User: The target is a YceD family protein from Thiobacillus, possibly a single domain of it: MSAFPRLAREFTQGALFCRVAGQTDQRGGLSLLLAIHGEVELTCQRCLGGMRHTVQIERTLHLARNETELERLDALPDGDAILAGEKLNLVDLVEDEVLLSLPLAAMHAEGECPA

The starting minibinder is: GKKIILKIKDGKLYLYFQDEKGNEKLILEAPLEPGDKFDLTMYIPLTPENESASFSFEHPPYSITFEIKN

Here is the predicted structure of the unmutated complex.
Amino acid sequence: MSAFPRLAREFTQGALFCRVAGQTDQRGGLSLLLAIHGEVELTCQRCLGGMRHTVQIERTLHLARNETELERLDALPDGDAILAGEKLNLVDLVEDEVLLSLPLAAMHAEGECPA
Amino acid sequence: GKKIILKIKDGKLYLYFQDEKGNEKLILEAPLEPGDKFDLTMYIPLTPENESASFSFEHPPYSITFEIKN
Repeated sequence: MSAFPRLAREFTQGALFCRVAGQTDQRGGLSLLLAIHGEVELTCQRCLGGMRHTVQIERTLHLARNETELERLDALPDGDAILAGEKLNLVDLVEDEVLLSLPLAAMHAEGECPA
Repeated sequence: GKKIILKIKDGKLYLYFQDEKGNEKLILEAPLEPGDKFDLTMYIPLTPENESASFSFEHPPYSITFEIKN
């Protein structure tokens, strides 16, 4: 059984590299940089052949120490936040981010289908 | 499916492995001091062959590498 079953259903070939880099501040706050990149193969909806797709994702996730910090951090343009003490399922996080990045309809660019 | 779970609470970092039935096993409990950094990397093969996903966790002095079969 695949460790990343939702990704295994979407891609026929390729590999992804993921990095979760954490740094704490002096008050115990934590920022996580999530970076995902790689080359994968989707199925073109026009010709049904393999289609190269580049994954390049970077996000920042903040751990809020309390509800007040959570509200403040959630108001920031590029920061998502969760409360400290919450369990973070890294497999689910990676799968969610990658699936959300996919085009709504995977197709070769105009004229690029091999047949 | 099998999961890797990260939790940060009360100045400590916890890593858990969760099996397919949802049972959690603690892999690592380590202090996380102000100013500390940690790095977790994953290699995720997406081929028809059953290659294992690999995980590497670095939080000095701790360094852990393990595989989860795809």

Advisor: All structures and outcomes discussed here are a model's predictions, plausible but untested by experiment.

User: The first step is L6I/I8W/F55K. Binder Leu6 touches target Leu88 and Leu90, Ile8 touches target Leu30, Leu63 and Gly85, and Phe55 rests on target Phe4. Is this predicted to improve on the start?

Advisor: No, it is roughly equal, so the start remains the current lead. Ile6 keeps its contacts, Trp8 lies against target Thr24, Gly28, Gly29 and Leu30, and Lys55 has no steady partner. Gains and losses may cancel.

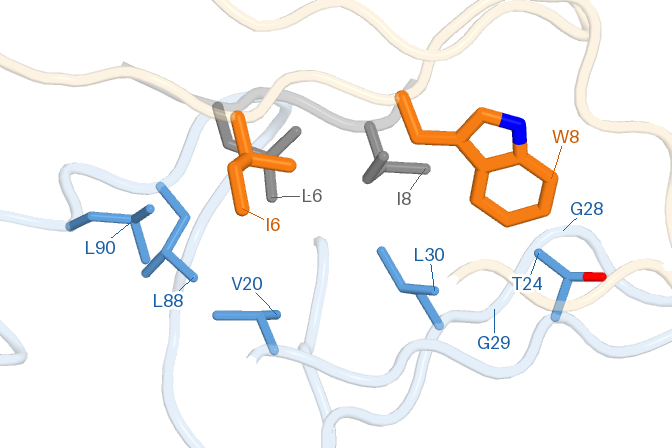
I8W and L6I near target Thr24, Leu30, Leu88 and Leu90, with old side chains gray, new ones orange and target residues blue. Only one of the repeated predictions is pictured each time, with dashes for its possible hydrogen bonds; the text counts only contacts that most of the models share.

User: In G1S/L32F, binder Gly1 grazes target Met1, and loop residue Leu32 touches target Thr24. True or false: the variant is predicted to bind less tightly.

Advisor: False; it is predicted to bind more tightly and becomes the current lead. Ser1 only brushes target Pro5, and Phe32 still touches Thr24. Nearby backbone hydrogen bonds rearrange, but the contacts don't explain the gain.

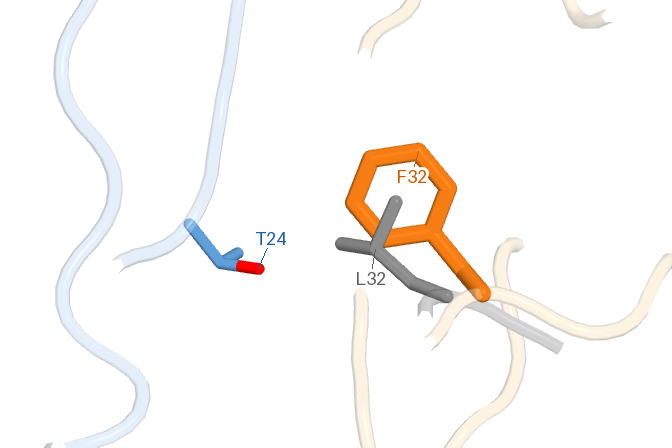
L32F beside target Thr24.

User: Binder Ile5 touches target Lys87, Leu15 grazes target Leu90, and Leu46 nestles against target Leu7, Phe11 and Leu16. Would I5A/L15V/L46S hurt the grip?

Advisor: Yes, predicted binding weakens greatly. Ala5 still touches Lys87, while Val15 has no steady contact. Ser46 hydrogen-bonds to the backbone of target Gln13 and Gly14 but loses both leucines, probably leaving a hydrophobic pocket underfilled.

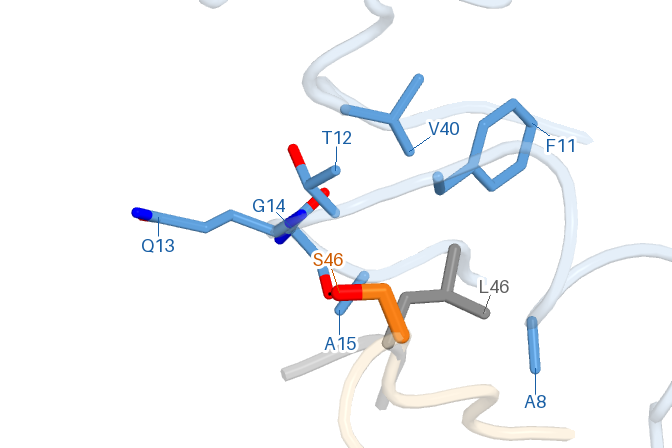
L46S near target Phe11, Gln13 and Gly14.

User: Binder Lys7 touches target Glu86, and Met42 touches target Phe4, Cys18 and Val94. How does binding shift, if at all, with K7R/M42Q?

Advisor: It shifts far downward in the prediction. The model cannot place this variant reliably, so its contacts are unknown. Arginine preserves the charge, which makes a polar glutamine in nonpolar surroundings the likelier cause.

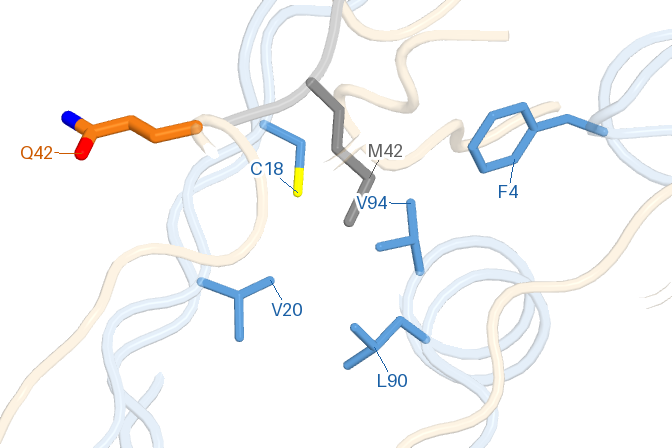
M42Q, overlaid on the earlier design's pose, near target Phe4, Cys18 and Val94.

User: Binder Phe32 touches target Thr24, and Asp39 forms a salt bridge with target Arg19. What's the likely effect of F32L/D39T?

Advisor: No real change is predicted, and the current lead stays. Leu32 still touches Thr24, and Thr39 lies against Arg19 without the salt bridge, suggesting that this charge pair is dispensable here.

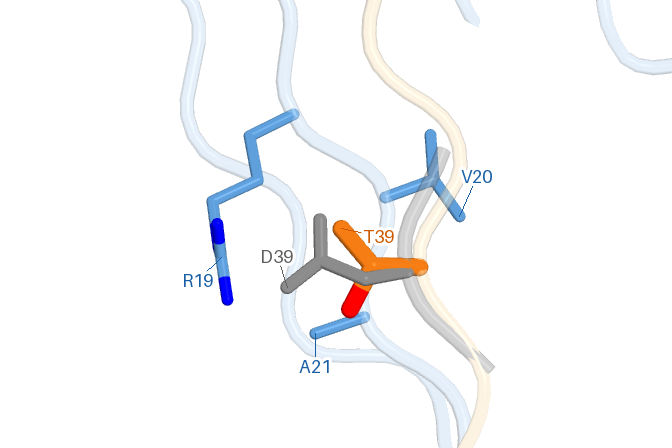
D39T beside target Arg19, Val20 and Ala21.

User: Binder Lys7 touches target Glu86, Leu46 meets target Leu7, Phe11 and Leu16, and Glu49 has no steady partner. Is K7Y/L46F/E49N predicted to beat the current lead?

Advisor: Yes, it is an improvement and becomes the current lead. Phe46 keeps leucine's contacts and adds packing on target Ala8, Gln13, Gly14 and Val40. Tyr7 adds target Lys87, while Asn49 stays free. A better-filled pocket is a plausible reason, though tyrosine may contribute too.

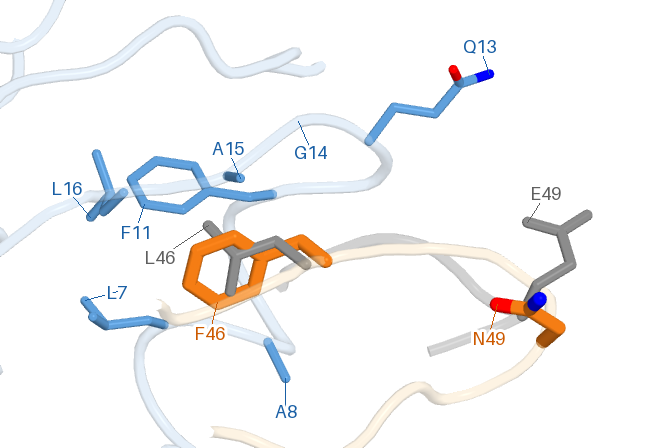
L46F and E49N, with target Leu7, Ala8, Phe11 and Leu16.

User: Binder Asp39 pairs with target Arg19, and Pro45 skims target Gly14 and Ala15. True or false: D39T/P45N is expected to bind less tightly than the current lead.

Advisor: True, it is predicted to bind less tightly. Thr39 loses the salt bridge, Asn45 remains peripheral, and binder Phe46 loses target Val40. Since D39T appeared in a neutral step, losing proline's rigidity beside Phe46 may matter more.

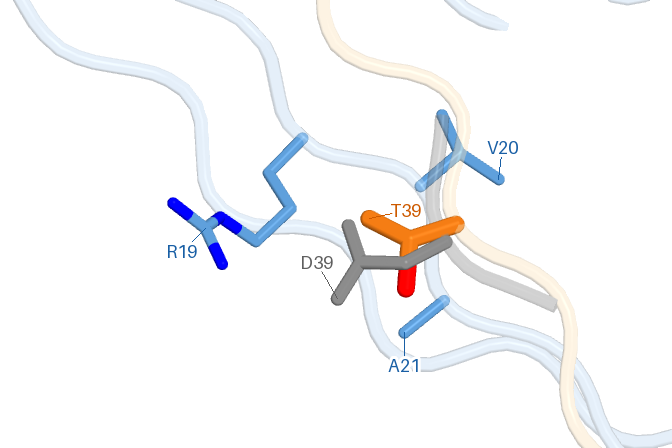
D39T next to target Arg19, Val20 and Ala21.

User: Binder Leu6 touches target Leu88 and Leu90, Phe38 covers target Val20 and Gly22, and Asn70 contacts target Ser2 and Ala3. Would L6F/F38L/N70Q hurt the grip?

Advisor: Yes, it is expected to weaken binding. Phe6 adds target Leu30, but Leu38 loses Val20, and Gln70 hydrogen-bonds to target Met1 and Ser2 instead of Ala3. Reduced coverage at position 38 is one possible cause.

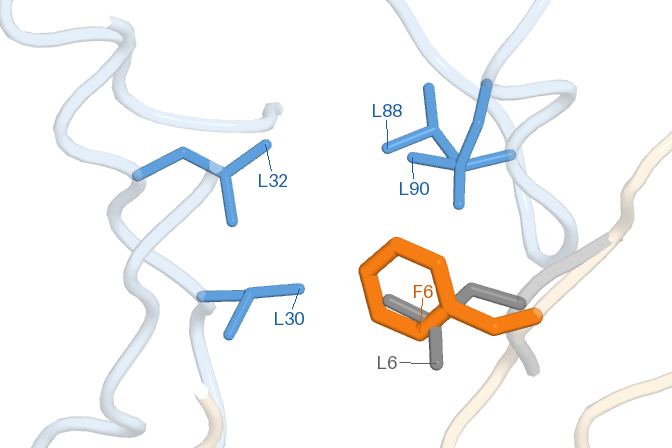
L6F among target Leu30, Leu32, Leu88 and Leu90.

User: Binder Ile5 touches target Lys87 and Asn89, Thr47 grazes target Gly14, and Asn50 has no steady contact. How does binding shift with I5F/T47R/N50F?

Advisor: The prediction shifts downward. Phe5 keeps the same partners, Arg47 only brushes the target around Phe11 to Gly14, and Phe50 finds no partner. These contacts offer no clear explanation.

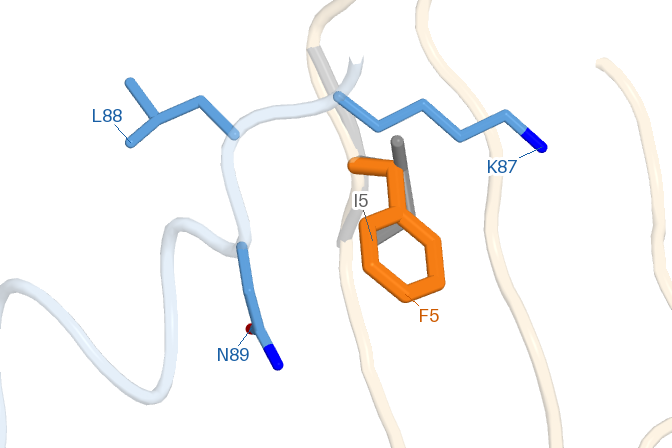
I5F beside target Lys87, Leu88 and Asn89.

User: Binder Glu33 skims target Thr24, Pro34 touches target Gln26, and Asn70 contacts target Ser2 and Ala3. What's the likely effect of E33A/P34L/N70T?

Advisor: A loss in binding is predicted. Ala33 and Leu34 keep the same partners, while Thr70 trades the hydrogen bond to Ala3 for a backbone one with Ser2. That trade, or a looser loop without proline, could be responsible.

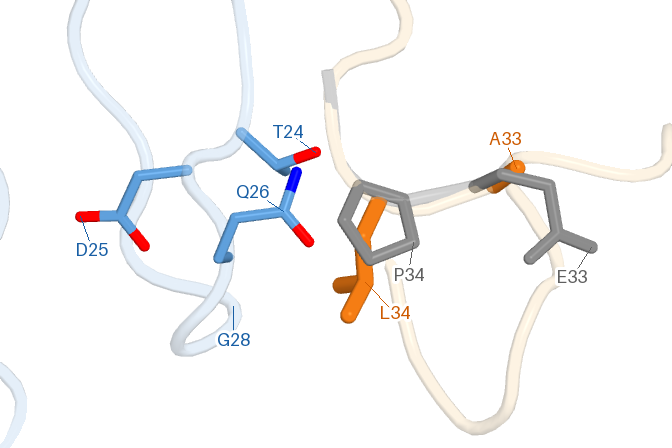
P34L and E33A near target Thr24 and Gln26.

User: Binder Ile4 touches target Val91 and bonds to the backbone of target Leu90, while Ile5 touches target Lys87 and Asn89. Is I4V/I5F a predicted improvement?

Advisor: No, it is roughly equal, so neither change is kept. Both residues retain their contacts. Valine, branched and hydrophobic like isoleucine, seems to suit this strand equally well.

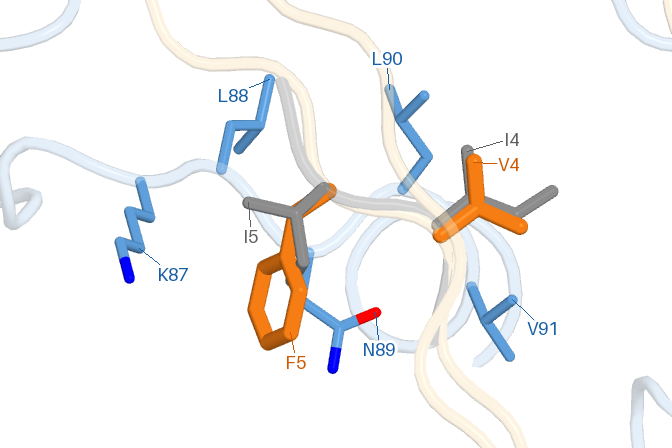
I4V and I5F along target Lys87 to Val91.

User: Binder Phe32 touches target Thr24, Tyr43 lies on target Ala15 and Phe17, and Thr47 grazes target Gly14. True or false: F32L/Y43R/T47V is predicted to bind less tightly.

Advisor: True, predicted binding is weaker. Leu32 keeps Thr24 and Val47 stays marginal, while Arg43 retains Phe17 but loses Ala15. A flat ring may cover this nonpolar patch better than a flexible, charged chain.

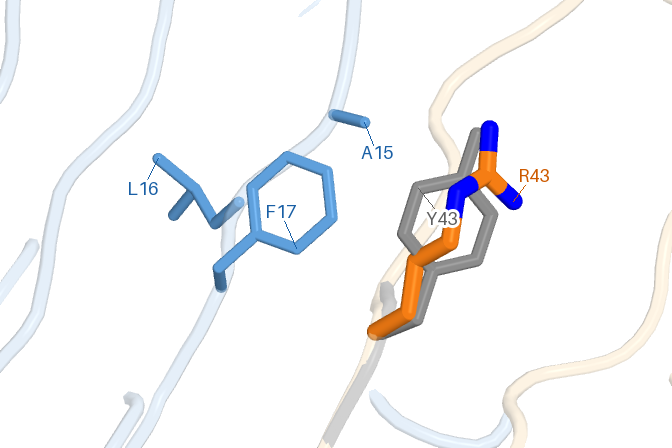
Y43R beside target Ala15, Leu16 and Phe17.

User: Binder Asp36 only brushes target Gly22 to Thr24, and Glu51 has no steady contact. Would D36E/E51T hurt the grip?

Advisor: No, binding should hold steady in the model, and the current lead stays. Glu36 and Thr51 are just as uninvolved, which probably explains the tolerance.

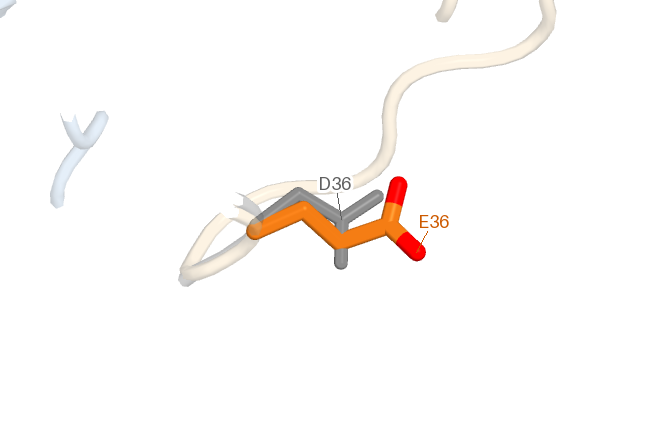
D36E, with no target residue close enough to be drawn.

User: Binder Ile4 sits against target Leu90 and Val91, and Tyr7 touches target Glu86 and Lys87. How does binding shift with I4D/Y7F?

Advisor: It is predicted to shift sharply downward. Phe7 keeps tyrosine's partners, while Asp4 keeps the backbone bond but packs on Leu90 instead of Val91. A charge against hydrophobic side chains is the probable cost, and aspartate also suits strands poorly.

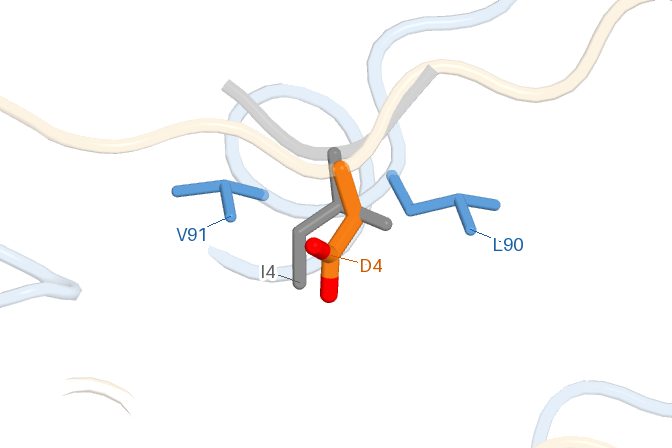
I4D beside target Leu90 and Val91.

User: Binder Glu20 grazes target Met1, Phe32 touches target Thr24, and Asn70 hydrogen-bonds to the backbone of target Ala3. What's the likely effect of E20A/F32Y/N70F?

Advisor: Binding is predicted to weaken. Ala20 loses contact, Tyr32 gains hydrogen bonds to Thr24, and Phe70 lies along target Met1 to Ala3 without asparagine's bond. Binder Ile8 also loses target Thr24 and Leu30, so the losses may outweigh the new bonds.

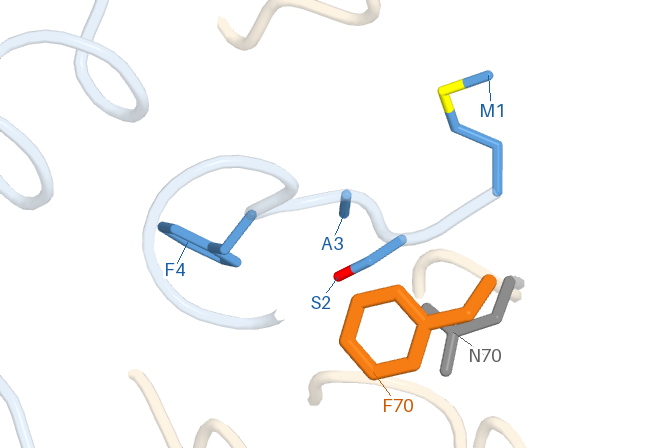
N70F near target Met1 to Phe4.

User: Binder Lys2 hydrogen-bonds to target Met1, Phe38 covers target Val20 and Gly22, and Lys69 grazes Met1. Is K2Q/F38N/K69E predicted to beat the current lead?

Advisor: No, it is a large setback. Gln2 loses the hydrogen bond and Glu69 stays peripheral. Asn38 loses both its packing and its backbone bond to Gly22. As with Leu38, this suggests that the site prefers a large hydrophobic ring.

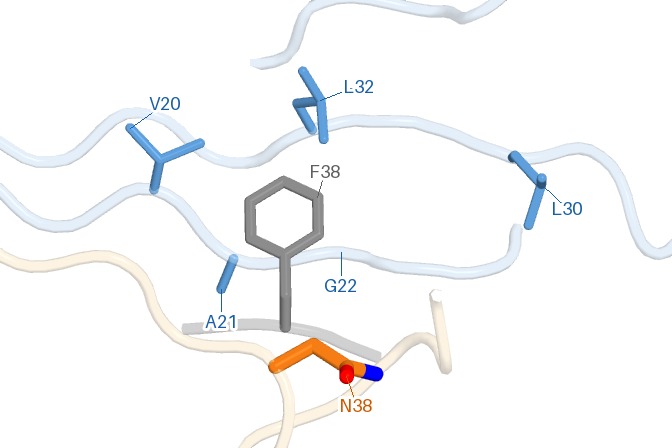
F38N near target Val20, Gly22, Leu30 and Leu32.

User: Binder Leu40 touches target Leu90, and Met42 touches target Cys18 and Val94. True or false: L40M/M42N is expected to bind less tightly.

Advisor: True, it is modelled as weaker. Both keep their backbone bonds, and Met40 adds packing on target Val20, but Asn42 no longer reaches Val94. Like the result with Gln42, this hints that polar amides fit poorly here.

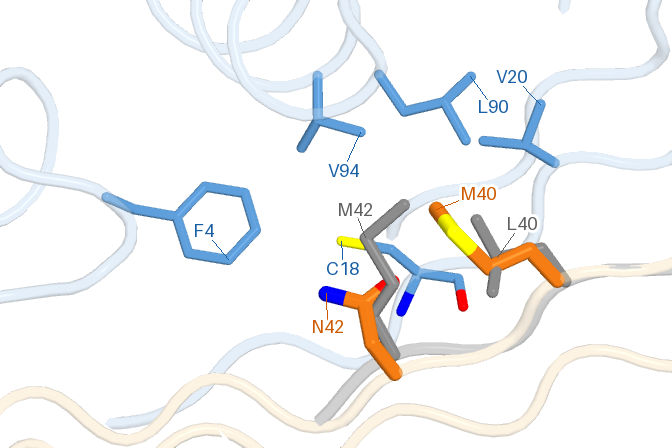
M42N and L40M among target Cys18, Val20, Leu90 and Val94.

User: Which design comes out best, and what does this target want?

Advisor: The best predicted binder carries G1S/K7Y/L32F/L46F/E49N: SKKIILYIKDGKLYLYFQDEKGNEKLILEAPFEPGDKFDLTMYIPFTPNNESASFSFEHPPYSITFEIKN

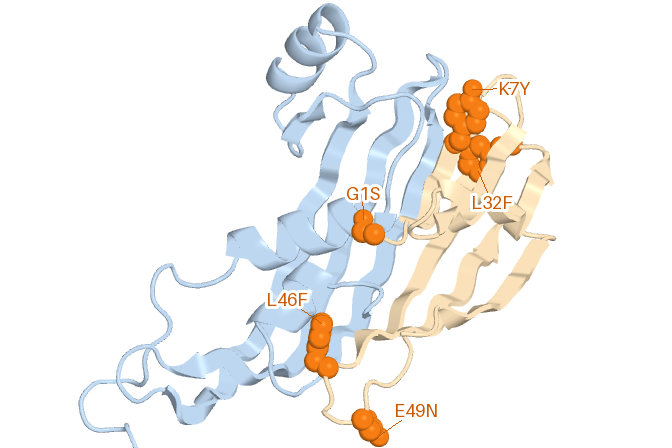
The final complex, with the target pale blue, the binder pale orange and side chains that differ from the start as orange spheres.

The predictions favor two binder strands paired with the target's backbone: positions 4 and 6 along target Leu90 and Leu88, and positions 38 to 44 along target Gly22 to Leu16. Their side chains appear to need hydrophobic character, with isoleucine or valine at 4, leucine or isoleucine at 6, phenylalanine at 38, leucine at 40, methionine at 42 and tyrosine at 43. Loop position 46 favors phenylalanine, filling the pocket by target Leu7, Phe11 and Leu16.

Because the changes came in groups, each preference is an inference. The predictions argue against charge at binder position 4 and small or polar residues at 38, 42 and 46. They also favor keeping binder Pro34, Pro45 and Asn70, while positions 36 and 51 appear more forgiving.